The starting design is a 63-residue helical minibinder directed at photosystem II extrinsic protein V from cyanobacteria.

Target: LTEELRTFPINAQGDTAVLSLKEIKKGQQVFNAACAQCHALGVTRTNPDVNLSPEALALATPPRDNIAALVDYIKNPTTYDGFVEISELHPSLKSSDIFPKMRNISEDDLYNVAGYILLQPKVRGEQWG

Starting binder: MLDEFTTEEIREIIDAIVQDDDVFIEFLKREFGIEPKDDVDLFFLQDDVVHELFEILERRRRQ

Modelled complex:
């Protein structure tokens, strides 16, 4: 896992950040605890038409192919077209009452999970999504 | 081999191995007879094993 592989867009303006190996590991732990039941290897078991591939993230509204956008999605999940908030149907920080695996997820955890998600297609290619 | 665990055991295993690398390393030795070569190897092994465990759970849910 080189620094180049661990370098990700942090916003839509082209800024980047490098996540440490420790940050990626923390992202893995959070993802596997809170997300992988539906999203292991980047699929969406409850809606297979929308997955975590780079292509699917880029075509979302707004695009979700950067760290800030992924963090925003987990805080305030929406439909793929962006029009409807779905926190009652999708795990989020707002809905931890319904989705207890989301309890105690910090802002740093969200940053690390976002990096983990963006790493996966770089290291697994088409096995992700 | 992983299919020999009950559904409840699989959920407990997932929770345990995700939170503690020493538990996961012991699980790998016990169930697969392997030792990870380094932290990067351990990282990829965890995602593969977690995926396999969730695939078993999904298969049982559909039955």
């Amino acid at each position: 896992l080189t620094e180049e592989l661990r370098t990700f867009p942090i916003n839509a303006q082209g800024d980047t950040a490098v996540l440490s190996l420790k940050e990626i590991k923390k992202g893995q732990q959070v993802f596997n605890a809170a997300c992988a039941q539906c999203h292991a290897l980047g699929v969406t078991r409850t809606n297979p038409d929308v997955n975590l591939s780079p292509e699917a993230l880029a075509l979302a509204t707004p695009p979700r192919d950067n760290i800030a956008a992924l963090v925003d999605y987990i805080k305030n999940p929406t439909t793929y077209d962006g029009f409807v908030e779905i926190s009652e149907l999708h795990p989020s920080l707002k809905s931890s009452d319904i989705f207890p695996k989301m309890r105690n997820i910090s802002e740093d955890d969200l940053y690390n999970v976002a990096g983990y998600i963006l790493l996966q297609p770089k290291v697994r290619g088409e096995q992700w999504g | 081999m992983l299919d020999e665990f009950t559904t409840e055991e699989i959920r407990e295993i997932i929770d345990a191995i995700v939170q503690d690398d020493d538990v996961f390393i012991e699980f790998l030795k016990r169930e697969f007879g392997i030792e990870p070569k380094d932290d990067v190897d351990l990282f990829f092994l965890q995602d593969d094993v977690v995926h396999e465990l969730f695939e078993i759970l999904e298969r049982r849910r559909r039955q």

All structures and binding effects here are predictions, and none of these binders has been made or assayed.

The binder's third helix makes most of the contacts. Its F43 lies against target I24, K25, Q28, Y116 and L119, its D47 hydrogen-bonds to target Q28, N32 and Y116, and its F54 rests on target A36 and Q37. Binder D15, D21, D48 and E55 form salt bridges with target K101, K25, R124 and R45, respectively. This design is the first lead, and each mutant is built from and compared with the current lead.

## Mutant 1

Q: Binder Q46 touches target Q28 and hydrogen-bonds to N32, while binder E55 pairs with target R45. What do Q46R and E55D do?

A: The mutant is superior by the score and becomes the current lead. R46 keeps Q28 but approaches the like-charged target K25, and D55 makes no lasting contact. Binder H51 gains contacts with target F31 and N32, which may offset these apparent costs.

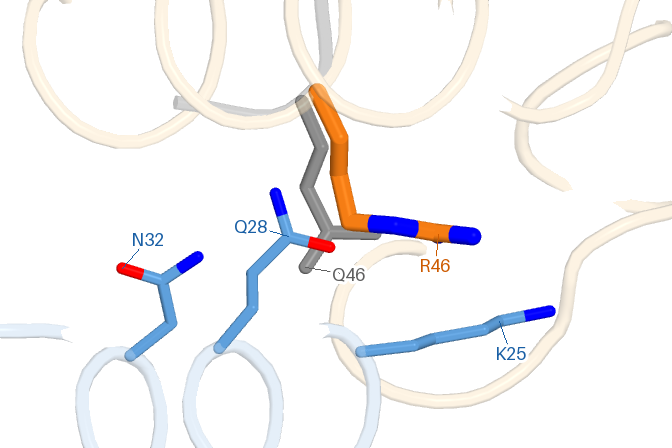
Q46R near target K25, Q28 and N32, with the old side chain gray, the new one orange and target residues blue. Throughout, dashed lines are the polar contacts of just the one model drawn; the description keeps to bonds found in a majority of the models.

## Mutant 2

Q: Binder D47 hydrogen-bonds to target Q28, N32 and Y116, and binder F54 covers target A36 and Q37. How do D47Y and F54L fare?

A: They are predicted to be strongly deleterious, and the binder cannot be placed reliably. A bulky tyrosine probably cannot reproduce aspartate's compact hydrogen-bond network, though F54L could contribute.

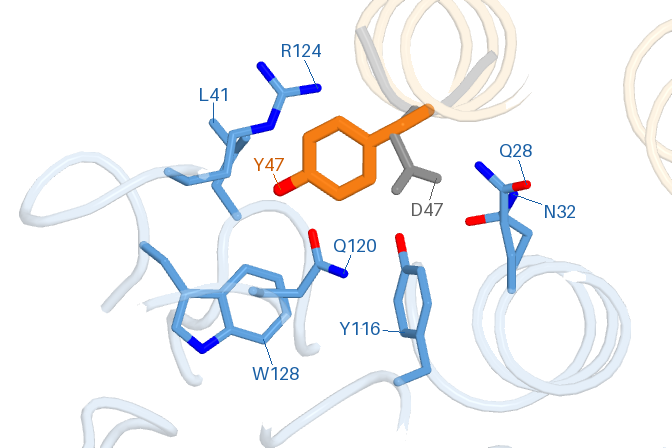
D47Y among target Q28, N32, Y116 and R124.

## Mutant 3

Q: Binder F43 nestles against target residues including I24, Y116 and L119, and binder E58 touches target R45. What follows from F43W and E58D?

A: The score rates this mutant far inferior. W43 gains target Q120 and another hydrogen bond to Q28 but leaves L1 and K25, while D58 still touches R45. The larger ring may fit this site less well.

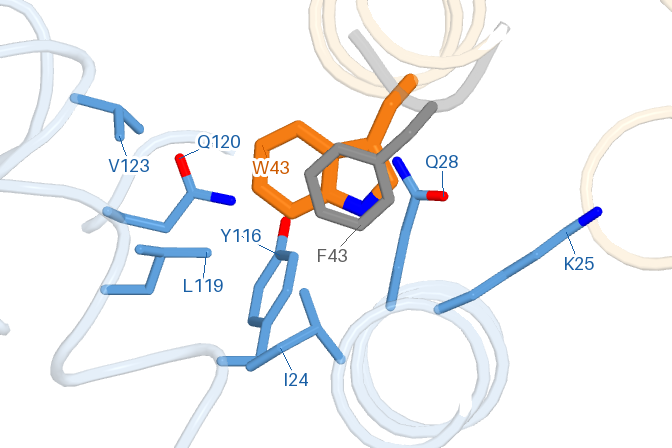
F43W beside target I24, Q28, Y116, L119 and Q120.

## Mutant 4

Q: Binder Q19 grazes target Q29 and A33, and binder D47 bonds to target Q28, N32 and Y116. What about Q19S with D47I?

A: The pair is predicted to be highly deleterious, leaving no trustworthy binding pose. Isoleucine's side chain cannot form hydrogen bonds, making D47I the likelier cause.

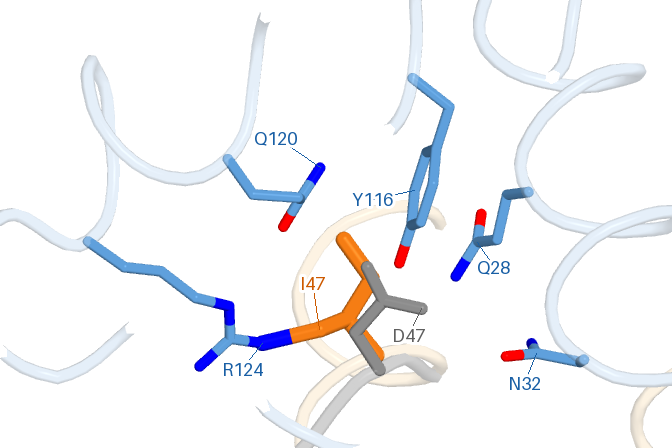
D47I near target Q28, N32 and Y116.

## Mutant 5

Q: Binder H51 touches target F31, A40 and L41 and hydrogen-bonds to N32 and the L41 backbone; binder L53 has no regular partner. What do H51A and L53F change?

A: The predicted effect is neutral, so the current lead stays. A51 keeps only L41, and F53 finds no steady partner. Histidine's many contacts appear dispensable.

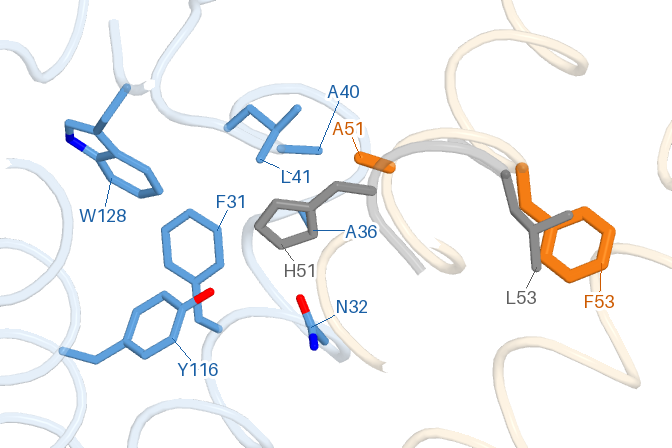
H51A and L53F, with target F31, N32, A40 and L41.

## Mutant 6

Q: Binder V50 lies against target N32, and binder F54 against target A36 and Q37. How does V50I with F54Y compare?

A: It is about level by the score and is not kept. Both residues preserve their packing, and Y54 adds a hydrogen bond to the N32 backbone. That bond may merely repay the cost of taking the hydroxyl out of water.

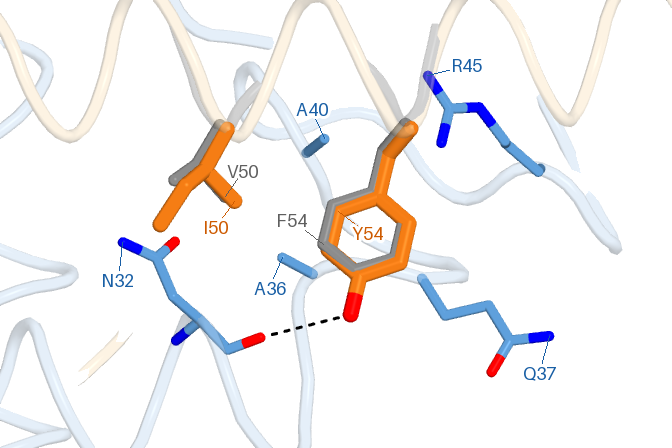
F54Y and V50I beside target N32, A36 and Q37.

## Mutant 7

Q: Binder V40 only brushes target L1, while binder F54 rests on target A36 and Q37. What happens with V40L and F54Y?

A: This mutant is inferior by the score. Y54 behaves as in mutant 6. L40 settles on target L1, which binder F44 no longer touches, and binder H51 loses target F31. Since tyrosine was tolerated before, V40L is the likelier liability.

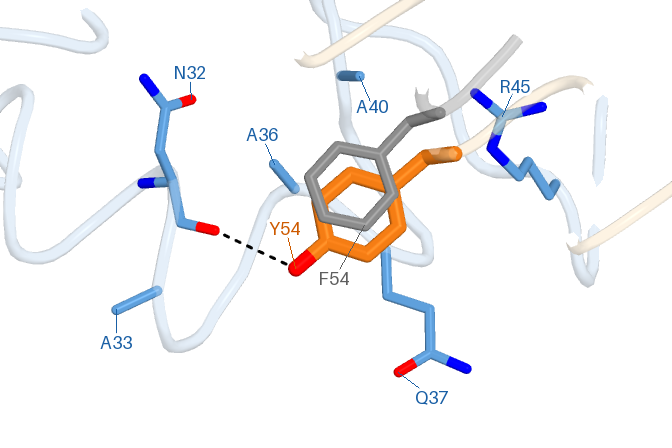
F54Y near target N32, A36 and Q37.

## Mutant 8

Q: Binder D48 forms a salt bridge with target R124, and binder F54 spans target A36 and Q37. What is the effect of D48N and F54L?

A: The prediction is strongly deleterious. Uncharged N48 retains only a hydrogen bond to R124, and L54 reaches only A36. Weaker charge pairing and reduced packing could both matter.

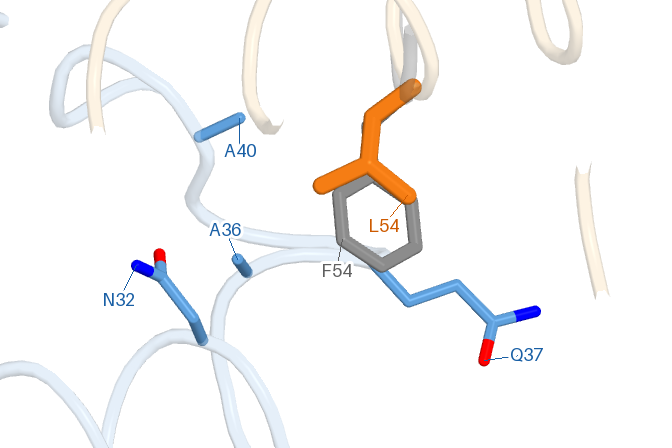
F54L beside target A36 and Q37.

## Mutant 9

Q: Binder D21 pairs with target K25, and binder F54 sits on target A36 and Q37. How do D21M and F54M perform?

A: They are far inferior by the score, with no dependable placement of the binder. Methionine can provide neither the charge at 21 nor the flat ring at 54, and either loss might be responsible.

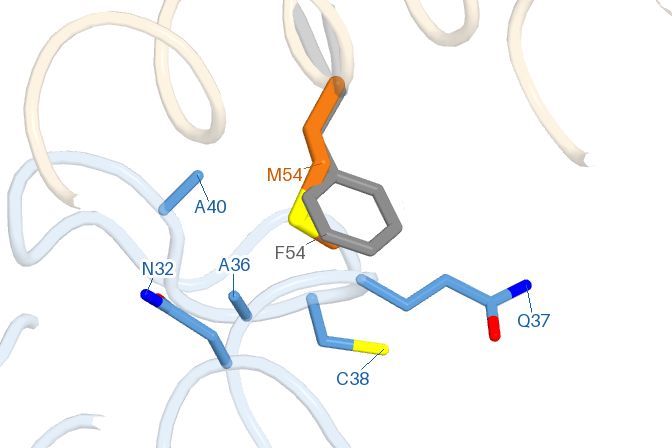
F54M near target A36 and Q37, with the mutant superimposed on the earlier design's pose.

## Mutant 10

Q: Binder E58 touches target R45, while binder R61 has no consistent contact. What comes of E58L and R61K?

A: Together they are predicted to be very deleterious. L58 still touches R45, K61 brings a positive charge close to it, and binder D47 loses its bond to target N32. Removing an acid while moving a base toward R45 plausibly creates repulsion.

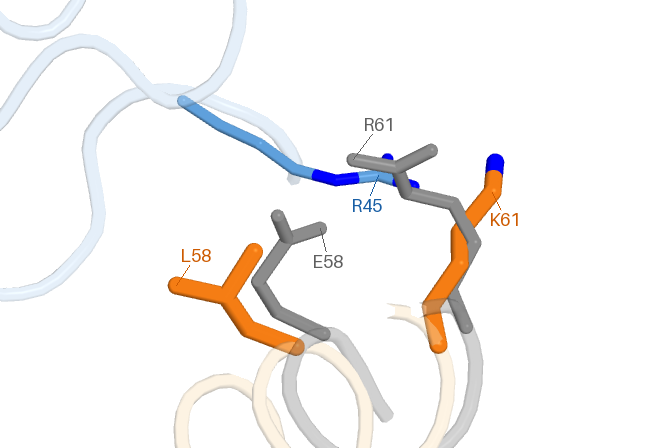
E58L and R61K around target R45.

## Mutant 11

Q: Binder R46 touches target Q28 near K25, and binder F54 contacts target A36 and Q37. What do R46H and F54L yield?

A: The score is essentially unchanged, and the current lead remains. H46 hydrogen-bonds to target N32, and L54 holds both A36 and Q37. Unless H46 masks a cost, leucine is acceptable here, pointing to D47Y and D48N as the problems in mutants 2 and 8.

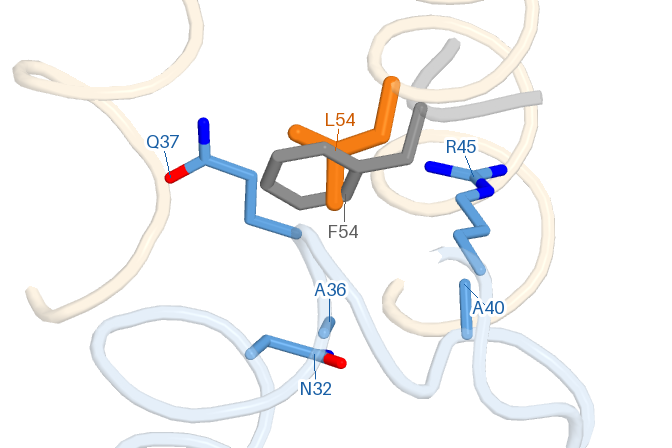
F54L with target N32, A36 and Q37.

## Mutant 12

Q: Binder F44 touches target L1 and V123, and binder E58 touches target R45. How do F44W and E58D turn out?

A: They are predicted to be neutral and are not adopted. W44 leaves L1 and spreads over target L119, Q120, V123 and R124, while D58 forms a salt bridge with R45. Tolerance of E58D here suggests that F43W drove the decline in mutant 3.

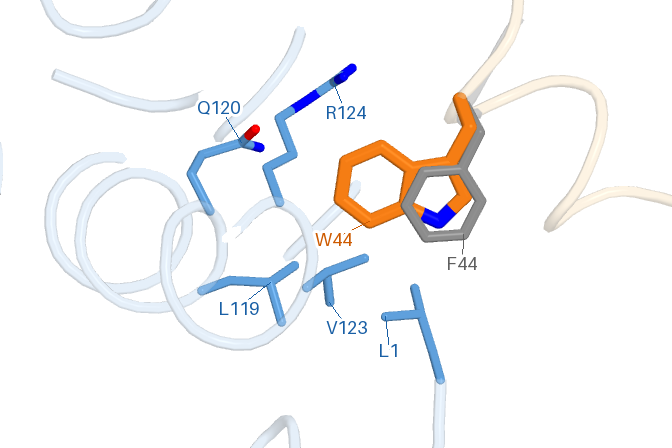
F44W among target L1, L119, Q120, V123 and R124.

## Mutant 13

Q: Binder V18 contacts target N32 and A33, and binder H51 contacts target F31, N32, A40 and L41. What results from V18I and H51A?

A: The replacements are predicted to be beneficial, giving a new lead. I18 keeps valine's partners, and A51 touches only L41. H51A was part of a neutral pair in mutant 5, so fuller packing by isoleucine may explain the gain, although V18I is never tried alone.

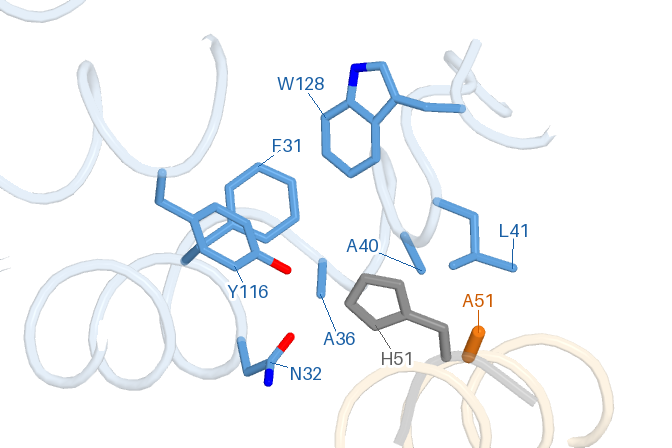
H51A near target F31, N32, A40 and L41.

## Mutant 14

Q: Binder M1 has no stable contact, while binder F44 now touches target V123 and R124, with a backbone hydrogen bond to the latter. What about M1S and F44L?

A: Superior by the score, this mutant becomes the current lead. S1 likewise has no partner, and L44 keeps only R124. Binder A51 gains a backbone hydrogen bond to target R45, while binder D15 loses target K101. The smaller leucine may let the helix settle better, but the contacts leave this uncertain.

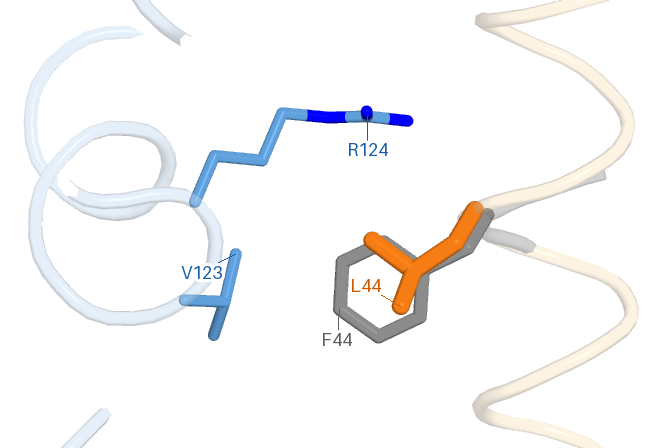
F44L beside target V123 and R124.

## Mutant 15

Q: Binder L44 contacts target R124, and binder D47 bonds to target Q28, N32 and Y116. How do L44K and D47I fare?

A: A large deleterious effect is predicted. K44 has no steady contact, and I47 trades the hydrogen-bond network for packing on R124. Losing that network is the likely cause, and R124 may also repel the lysine.

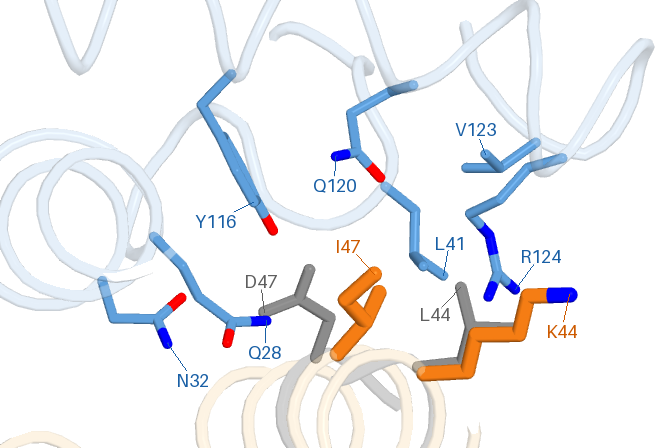
D47I and L44K with target Q28, N32, Y116 and R124.

## Mutant 16

Q: Binder I18 rests on target N32 and A33, and binder V50 on target N32. What do I18Y and V50F do?

A: The mutant is far inferior by the score. Y18 reaches target K25, Q28 and Q29 and hydrogen-bonds to N32, which F50 still touches. Binder L44 and A51 lose their backbone hydrogen bonds, suggesting that two rings crowded near N32 shift the binder.

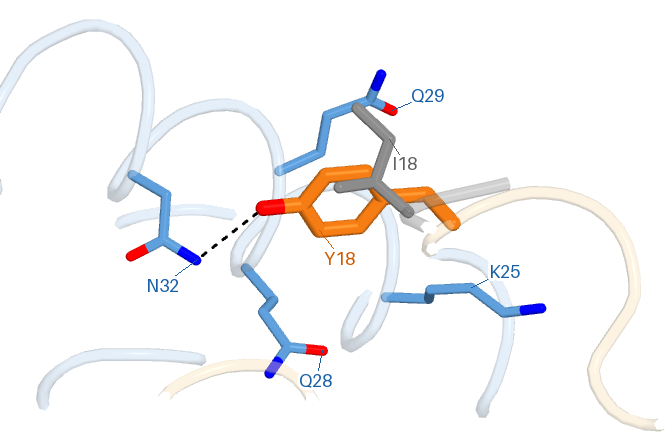
I18Y near target K25, Q28, Q29 and N32, with the old binder superimposed on the new pose.

## The resulting design

Mutant 14 is the best overall, carrying M1S, V18I, F44L, Q46R, H51A and E55D. It is far superior to the start by the score, and its interface is predicted with confidence.

Final binder: SLDEFTTEEIREIIDAIIQDDDVFIEFLKREFGIEPKDDVDLFLLRDDVVAELFDILERRRRQ

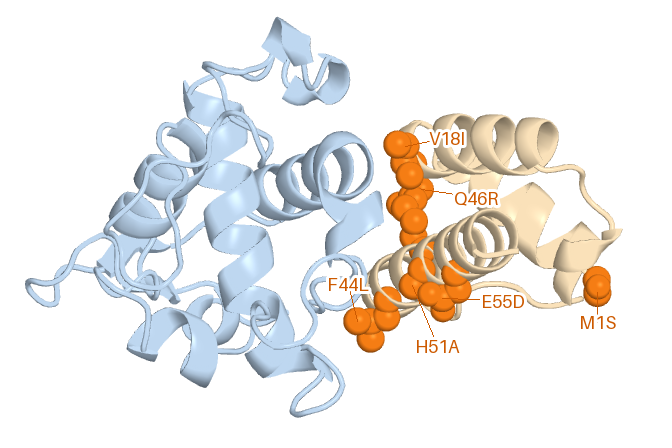
The whole final complex, with the target pale blue, the binder pale orange and side chains that differ from the start as orange spheres.

## What the predictions favor

Because replacements came in pairs, preferences at single positions are inferences. The modelled interface centers on binder D47, a small acid bonding to target Q28, N32 and Y116, and binder F43, a phenyl ring against target I24, Y116 and L119. Every mutant altering either is predicted to be much worse.

The predictions also favor acids facing the target's basic residues: binder D21 at K25, D48 at R124, and D55 and E58 near R45. Medium aliphatic side chains suit binder positions 18, 44 and 50, alanine suffices at 51, and position 54 accepts phenylalanine, tyrosine or leucine against target A36 and Q37.

They argue against tryptophan at binder position 43, hydrophobic replacements at 47, paired aromatics at 18 and 50, removal of those acids, and new positive charge near target R45 or R124.